The target is a DinB family protein from Neobacillus.

Target sequence: MVHLDAMKEKLAETRFILLKEISSFTDEDLNRAPYQNTWSVGQIGIHLYLSELFFTKSIMYGLTKSTDQEYLPKQKPLQLLTDRSFKVKAPDLLLPGTGPFPKKQIIQMLEESRTKLLDVLNTIDDELVLTIKAAKHPFLGSLPLNQWVETVYLHEKRHLDQIREIKAVIL

Starting binder sequence: QKKKSIAEVRAEVREAFKQILSHPKAMKILKEIAGFEPDSEEAKDLLASIDDPNISREELEDYLMGMGLLFDDSDADDENQ

Here is the predicted structure of the unmutated complex.
Amino acid sequence: MVHLDAMKEKLAETRFILLKEISSFTDEDLNRAPYQNTWSVGQIGIHLYLSELFFTKSIMYGLTKSTDQEYLPKQKPLQLLTDRSFKVKAPDLLLPGTGPFPKKQIIQMLEESRTKLLDVLNTIDDELVLTIKAAKHPFLGSLPLNQWVETVYLHEKRHLDQIREIKAVIL
Amino acid sequence: QKKKSIAEVRAEVREAFKQILSHPKAMKILKEIAGFEPDSEEAKDLLASIDDPNISREELEDYLMGMGLLFDDSDADDENQ
């Protein structure tokens, strides 16, 4: 059985580390791209904010619009989505812009998007909803809501690893 | 900034689809996670849906976000990798 508190704990664990890493940069270093045509840590922060708003919309759609599944959707081994050995260009709607971004602004935006996500999750009274409701993903198929939440912290973890790589280059 | 036309959004969706299908590692991961195969009926149906002249802008944007957030970064891999 999937537990909402365990999922919130996973979200909090990744976010805590992310905020510690972001806080360790000066505003100047936060806005330095390590290579031409790559994101700075600040731009990654803005991208994560925009992405969390999209994931929140997807979860909310699944909560309000999907029908209960006749069979429980299969749980998928999503951990492989943290792989960084190759990359695809992010959607234009999720591109962060040029900056510079103050560190305080990035932290505030990340707190705002996390609050919106948690507000949606906190409407769930019956935890069974997390496994019997789903939203469609073009490559992953009908993905149950607990795994849509899992994509949030896996996507954040993937970019946290990117931030750590940037830190090793710049600092 | 400027709002893209539905044709421009469709082109972006097709590019994201193509980028993912062109990466052997991406296809290996998606096969392991979800059984996705490039020659499957699911892949043909997805491509047909992207090219459907009646598809809504909102549906194309949902495809784009779902595809584009997998393995995403500021730019794509070099084709010589």
């Amino acid at each position: 059985m999937v537990h909402l508190d365990a999922m919130k704990e996973k979200l909090a664990e990744t976010r805590f580390i992310l905020l510690k890493e972001i806080s360790s940069f000066t505003d100047e270093d936060l806005n330095r791209a390590p290579y031409q045509n790559t994101w700075s840590v600040g731009q990654i922060g803005i991208h994560l904010y925009l992405s969390e708003l999209f994931f929140t919309k997807s979860i909310m759609y699944g909560l309000t619009k999907s029908t209960d599944q006749e069979y429980l959707p299969k749980q998928k081994p999503l951990q492989l989505l943290t792989d960084r050995s190759f990359k695809v260009k992010a959607p234009d709607l999720l591109l962060p812009g040029t900056g510079p971004f103050p560190k305080k602004q990035i932290i505030q935006m990340l707190e705002e998007s996390r609050t919106k996500l948690l507000d949606v999750l906190n409407t769930i009274d019956d935890e069974l909803v997390l496994t019997i409701k789903a939203a469609k993903h073009p490559f992953l198929g009908s993905l149950p809501l607990n795994q849509w939440v899992e994509t949030v912290y896996l996507h954040e973890k993937r970019h946290l690893d990117q931030i750590r790589e940037i830190k090793a280059v710049i600092l | 900034q400027k709002k893209k036309s539905i044709a421009e959004v469709r082109a972006e969706v097709r590019e994201a689809f193509k980028q993912i299908l062109s990466h052997p590692k991406a296809m290996k991961i998606l096969k392991e996670i979800a059984g996705f195969e490039p020659d499957s009926e699911e892949a043909k149906d997805l491509l047909a849906s992207i090219d459907d002249p009646n598809i809504s802008r909102e549906e194309l944007e949902d495809y784009l976000m779902g595809m584009g957030l997998l393995f995403d970064d500021s730019d794509a891999d070099d084709e010589n990798q």

All structures and binding outcomes described here come from computation rather than measurement.

## Mutant 1: the C-terminal loop

Changing the binder's Phe71 to Ala and Asp77 to Ala makes predicted binding much weaker. Phe71 lies against target Leu81 and Phe86 and forms a backbone hydrogen bond with Val88, whereas alanine reaches only Ala90. Position 77 loses its hydrogen bonds to target Lys87. Lost aromatic packing and lost polar contacts may both contribute.

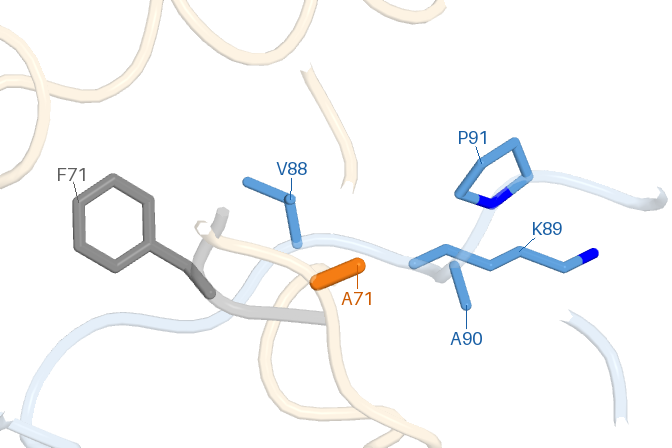
Phe71 to Ala near target Val88 and Ala90, with the old side chain gray (overlaid on the new pose), the new one orange and target residues blue. In every panel, a dashed line is a polar contact in that particular model; some don't hold up in repeat predictions, and the text doesn't count them.

## Mutant 2: helices 1 and 2

With binder Ile20 to Leu and Leu30 to Ala, the modelled interaction gets much weaker. Leu20 keeps the contacts with target Val88 and Phe139, but Ala30 no longer reaches Phe139. A thinner hydrophobic shell around that ring is a plausible cause.

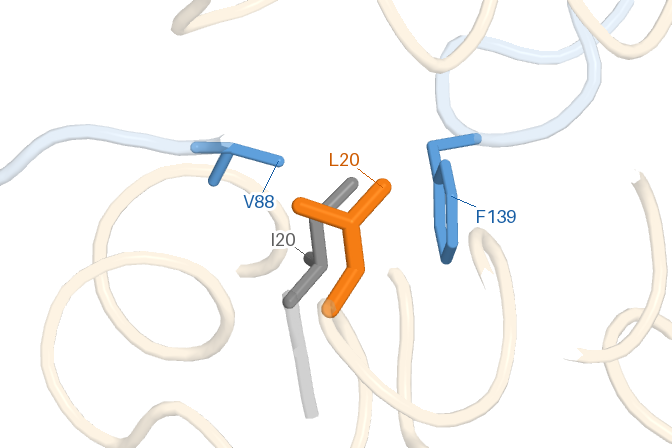
Ile20 to Leu beside target Val88 and Phe139.

## Mutant 3: positions 29 and 33

Ile29 to Leu with Ile33 to Tyr, both in binder helix 2, is predicted to be strongly deleterious. Leu29 only grazes target Leu80 and Asp83 and leaves Phe86. Tyr33 gives up isoleucine's contacts with target Lys76, Leu78, Leu81 and Leu140, suggesting that its ring fits this leucine-rich patch poorly.

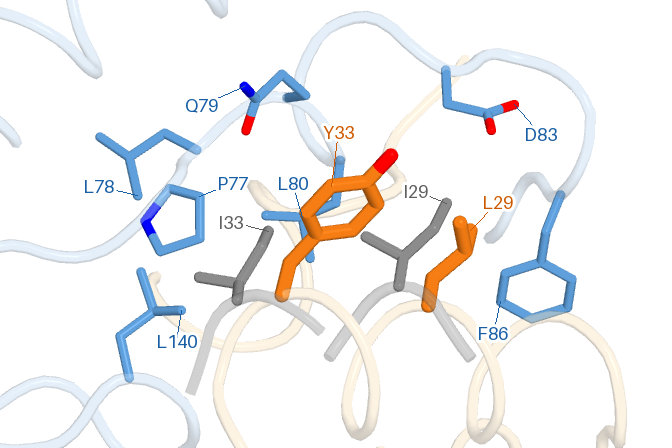
Ile29 to Leu and Ile33 to Tyr near target Leu78, Leu80 and Asp83.

## Mutant 4: positions 20, 30 and 33

Predicted binding is much weaker with binder Ile20 to Leu, Leu30 to Lys and Ile33 to Thr. Leu20 again keeps its partners. Lys30 hydrogen-bonds to the backbone of target Phe139, but brings charge into a hydrophobic cluster. The smaller Thr33 loses target Leu78, Leu80 and Leu81, which new hydrogen bonds apparently cannot offset.

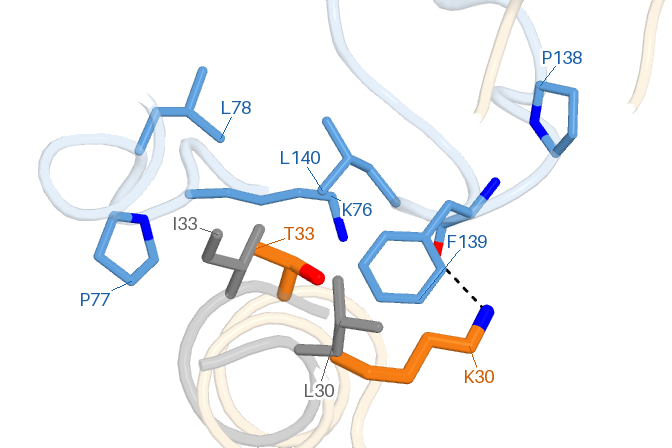
Leu30 to Lys and Ile33 to Thr near target Lys76, Phe139 and Leu140, with the old binder overlaid.

## Mutant 5: positions 64 and 74

Leu64 to Phe in binder helix 4, with Ser74 to Val in the following loop, weakens the modelled interaction. Phe64 adds target Leu93 and Leu94 to the existing Pro91 contact. Val74, however, trades serine's contacts with target Asn37, Thr38 and Trp39 for Lys89, a loss that may outweigh the added packing.

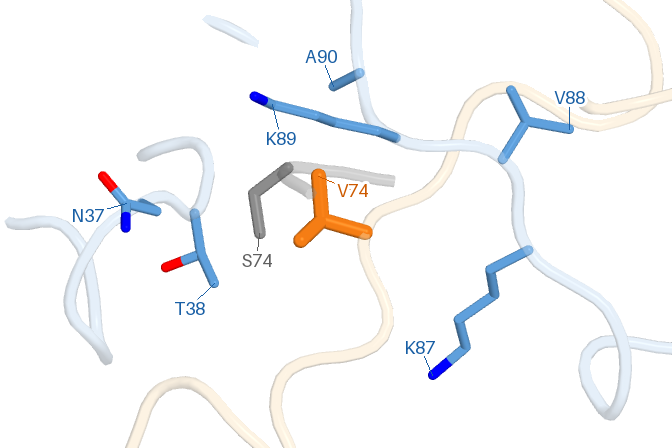
Ser74 to Val near target Asn37, Thr38 and Lys89, with the old binder overlaid.

## Mutant 6: helix 4

Binder Asp62 to Phe with Gly66 to Ala is predicted to be beneficial. Aspartate has no stable partner, whereas Phe62 meets the aromatic target residues Phe54 and Trp148. Ala66 keeps the backbone hydrogen bond to target His137 and adds packing against His137 and Pro138. Both plausibly bury more nonpolar surface, and alanine also favors helices. This mutant becomes the running best.

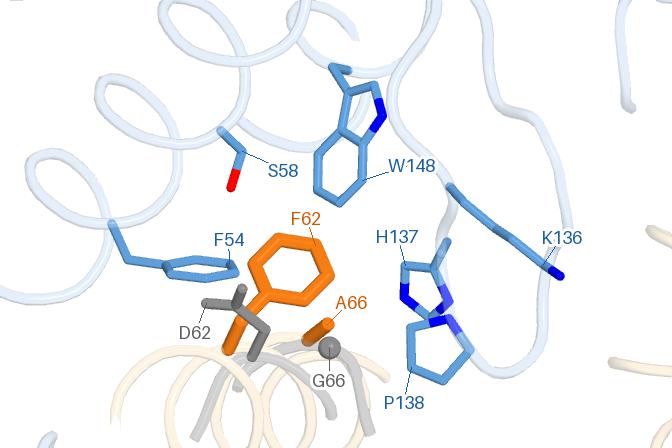
Asp62 to Phe and Gly66 to Ala near target Phe54, His137, Pro138 and Trp148.

## Mutant 7: positions 34 and 64

The modelled interaction gets much weaker when binder Ala34 changes to Leu and Leu64 to Met. Leu34 touches the same target residues as alanine, Lys76 and Leu140, while Met64 only brushes Pro91. These modest differences do not explain so large an effect.

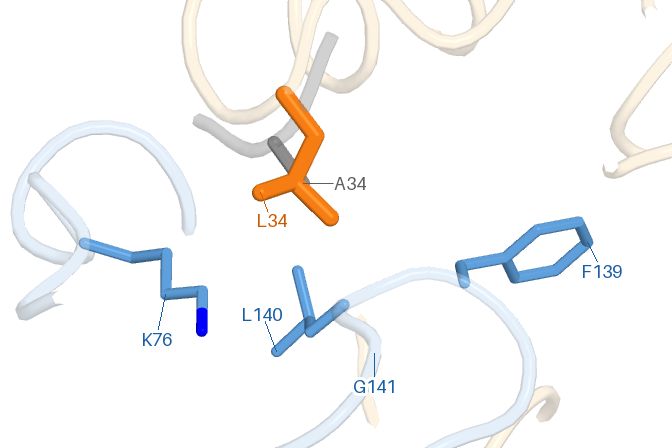
Ala34 to Leu beside target Lys76 and Leu140.

## Mutant 8: positions 36, 46 and 69

Binder Phe36 to Asp, Leu46 to Glu and Leu69 to Pro together are predicted to be strongly deleterious, and the pose shifts. The acidic side chains largely abandon the packing on target Phe139 and Pro138, respectively. Pro69 loses target Ser51 and Phe54 and, lacking an amide hydrogen, may distort helix 4.

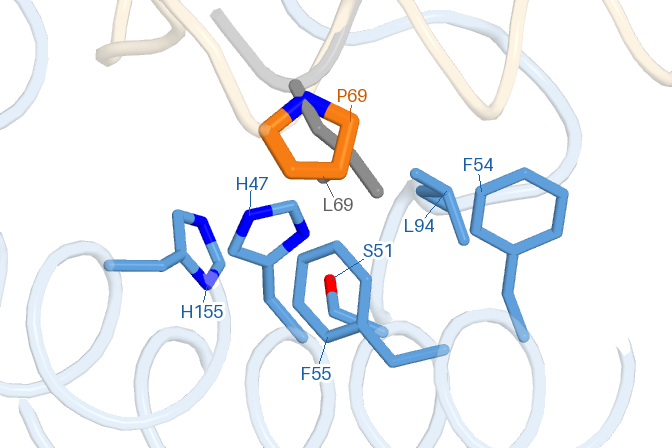
Leu69 to Pro near target Ser51, Phe54, Phe55 and Leu94.

## Mutant 9: positions 17, 36 and 75

With binder Phe17 to Tyr, Phe36 to Leu and Asp75 to Asn, predicted binding is weaker. Tyr17 and Leu36 both still touch target Phe139, while Asn75 exchanges target Lys89 for a hydrogen bond to the Asn37 backbone. The contacts reveal no clear cause.

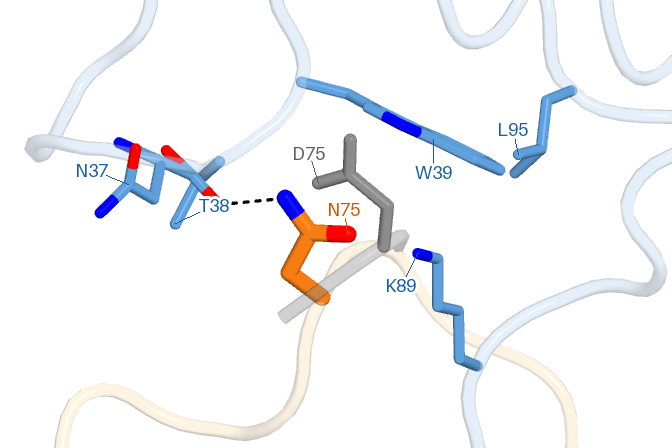
Asp75 to Asn near target Asn37 and Lys89.

## Mutant 10: positions 32, 62 and 75

Changing binder Glu32 to Met, Phe62 to Ile and Asp75 to Met gives weaker predicted binding. Met32 stays on target Leu80, and Met75 moves from Lys89 to Asn37. Ile62 touches target Tyr61 instead of Phe54 and Trp148, suggesting that hydrophobicity alone cannot replace the ring's reach.

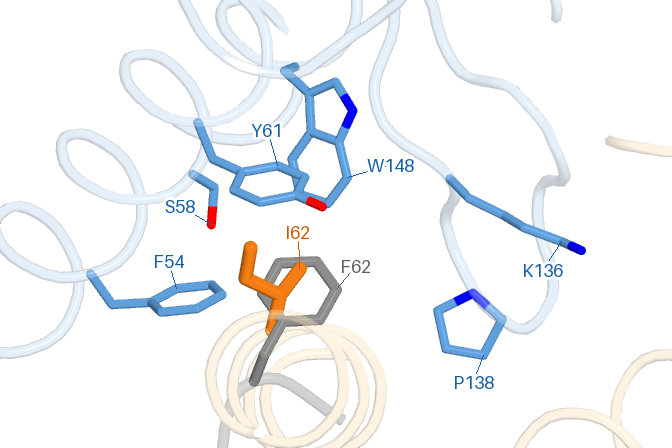
Phe62 to Ile near target Phe54, Tyr61 and Trp148.

## Mutant 11: positions 4, 30 and 67

Binder Lys4 to Asn, Leu30 to Gly and Met67 to Pro greatly weaken the modelled interaction. The salt bridge from position 4 to target Asp92 disappears, Gly30 scarcely reaches Phe139, and Pro67 loses Pro138 and Phe139. Glycine and proline may also destabilize their helices.

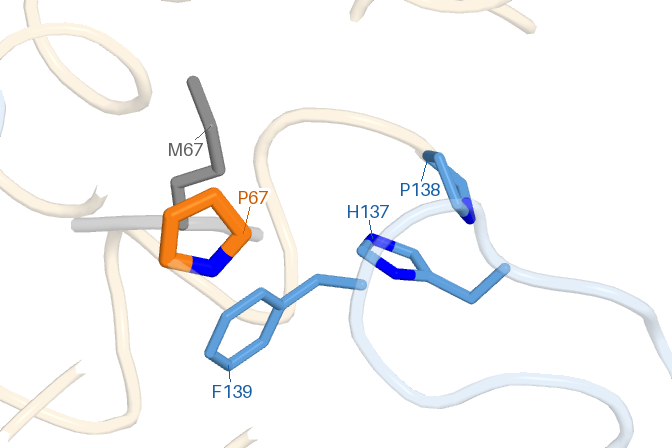
Met67 to Pro beside target His137, Pro138 and Phe139.

## Mutant 12: positions 30, 67 and 77

The combination of binder Leu30 to Ile, Met67 to Phe and Asp77 to His is predicted to be deleterious. Ile30 retains target Phe139, Phe67 retains Pro138 and Phe139, and His77 merely grazes Thr38. Side-chain shape may matter here, but the contacts leave the result unexplained.

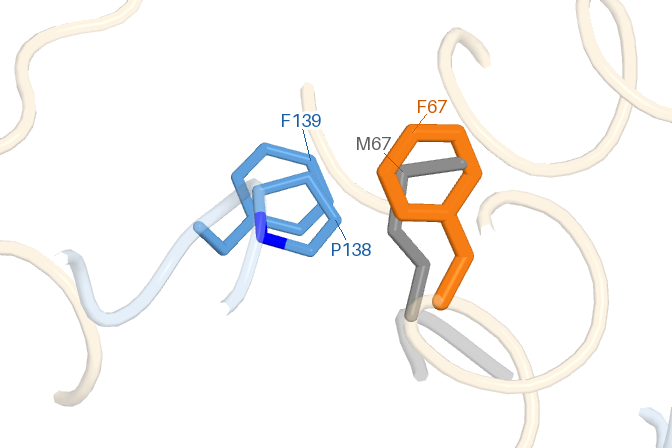
Met67 to Phe beside target Pro138 and Phe139.

## Mutant 13: positions 16, 74 and 75

Predicted binding is stronger with binder Ala16 to Tyr, Ser74 to Gly and Asp75 to Pro. Where alanine in helix 1 has no lasting contact, Tyr16 lies against target Val88 and Pro91 and hydrogen-bonds to the Lys89 and Ala90 backbone. Gly74 leaves target Trp39 and forms a backbone hydrogen bond with Ala90, while Pro75 moves from Lys89 onto Asn37, Thr38 and Trp39. Flexible glycine beside rigid proline may help the loop settle, though no change is tested alone. All three carry forward into the running best.

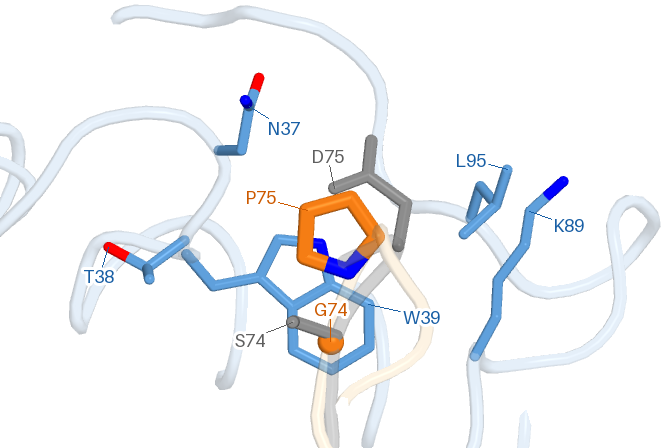
Ser74 to Gly and Asp75 to Pro near target Asn37, Thr38 and Trp39.

## Mutant 14: positions 19, 32 and 73

Binder Gln19 to Phe, Glu32 to Lys and Asp73 to Ser are together predicted to be neutral, so the running best stands. Phe19 and Lys32 keep target Val88 and Leu80, respectively. Ser73 loses the salt bridge to target Arg84 but preserves the backbone hydrogen bonds and adds another bond to Val88, perhaps compensating.

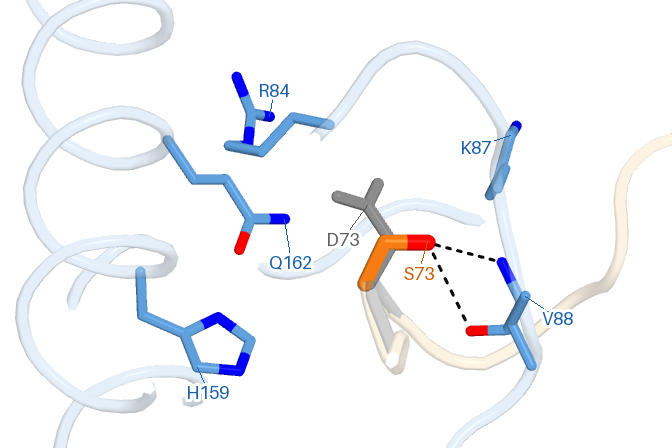
Asp73 to Ser near target Arg84, Val88 and Gln162.

## Mutant 15: positions 32, 33 and 63

Binder Glu32 to Ile, Ile33 to Lys and Tyr63 to Arg make predicted binding much weaker. Ile32 loses target Leu80, while Arg63 stays on Pro138. Lys33 gains a salt bridge to target Asp83 but keeps only Leu80 of isoleucine's partners. As with tyrosine and threonine, lost hydrophobic packing is a likely contributor.

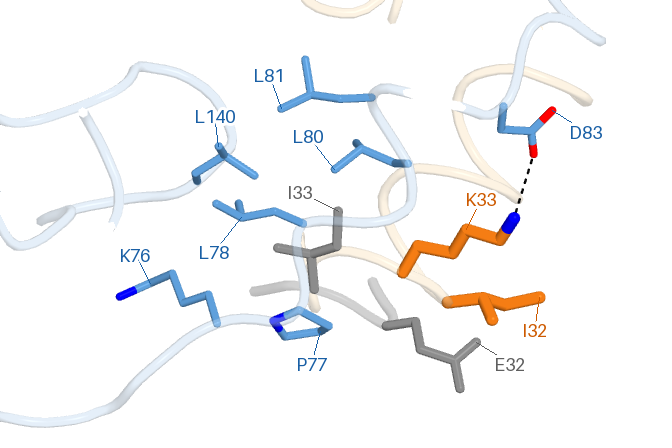
Glu32 to Ile and Ile33 to Lys near target Leu80, Leu81 and Asp83.

## What the predictions favor

The best design overall is mutant 13, which combines Ala16 to Tyr, Asp62 to Phe, Gly66 to Ala, Ser74 to Gly and Asp75 to Pro and has stronger predicted binding than the start.

Final binder sequence: QKKKSIAEVRAEVREYFKQILSHPKAMKILKEIAGFEPDSEEAKDLLASIDDPNISREELEFYLMAMGLLFDDGPADDENQ

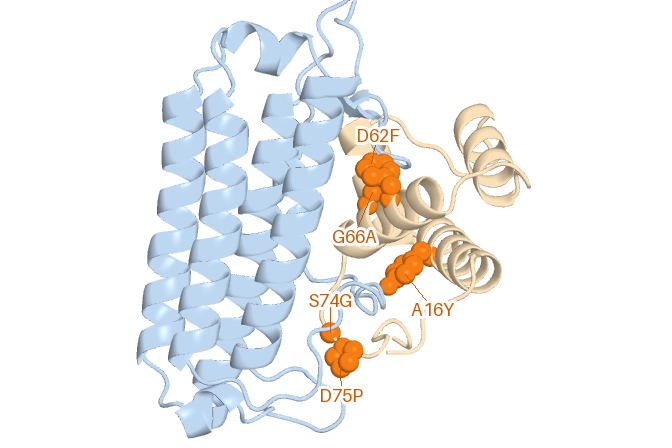
The final complex, with the target pale blue, the binder pale orange and side chains that differ from the start as orange spheres.

The predictions favor a hydrophobic shell around target Phe139, supplied by binder residues including Phe17, Ile20, Leu30, Phe36 and Met67. Binder Ile33 suits the target's leucine-rich patch, and Leu69 and Phe71 cover target Phe54 and Phe86. Aromatic rings are favored at binder positions 16 and 62, alongside a small Ala66 and the Gly74–Pro75 pair. Binder Asp72, never varied, hydrogen-bonds to target His47, His155 and His159.

Positions 19, 32 and 73 appear more tolerant. Because changes come in groups, individual preferences remain inferences, but the predictions argue against shrinking or charging the hydrophobic contact residues, placing proline in helix 4, and trading broad packing for a single polar bond.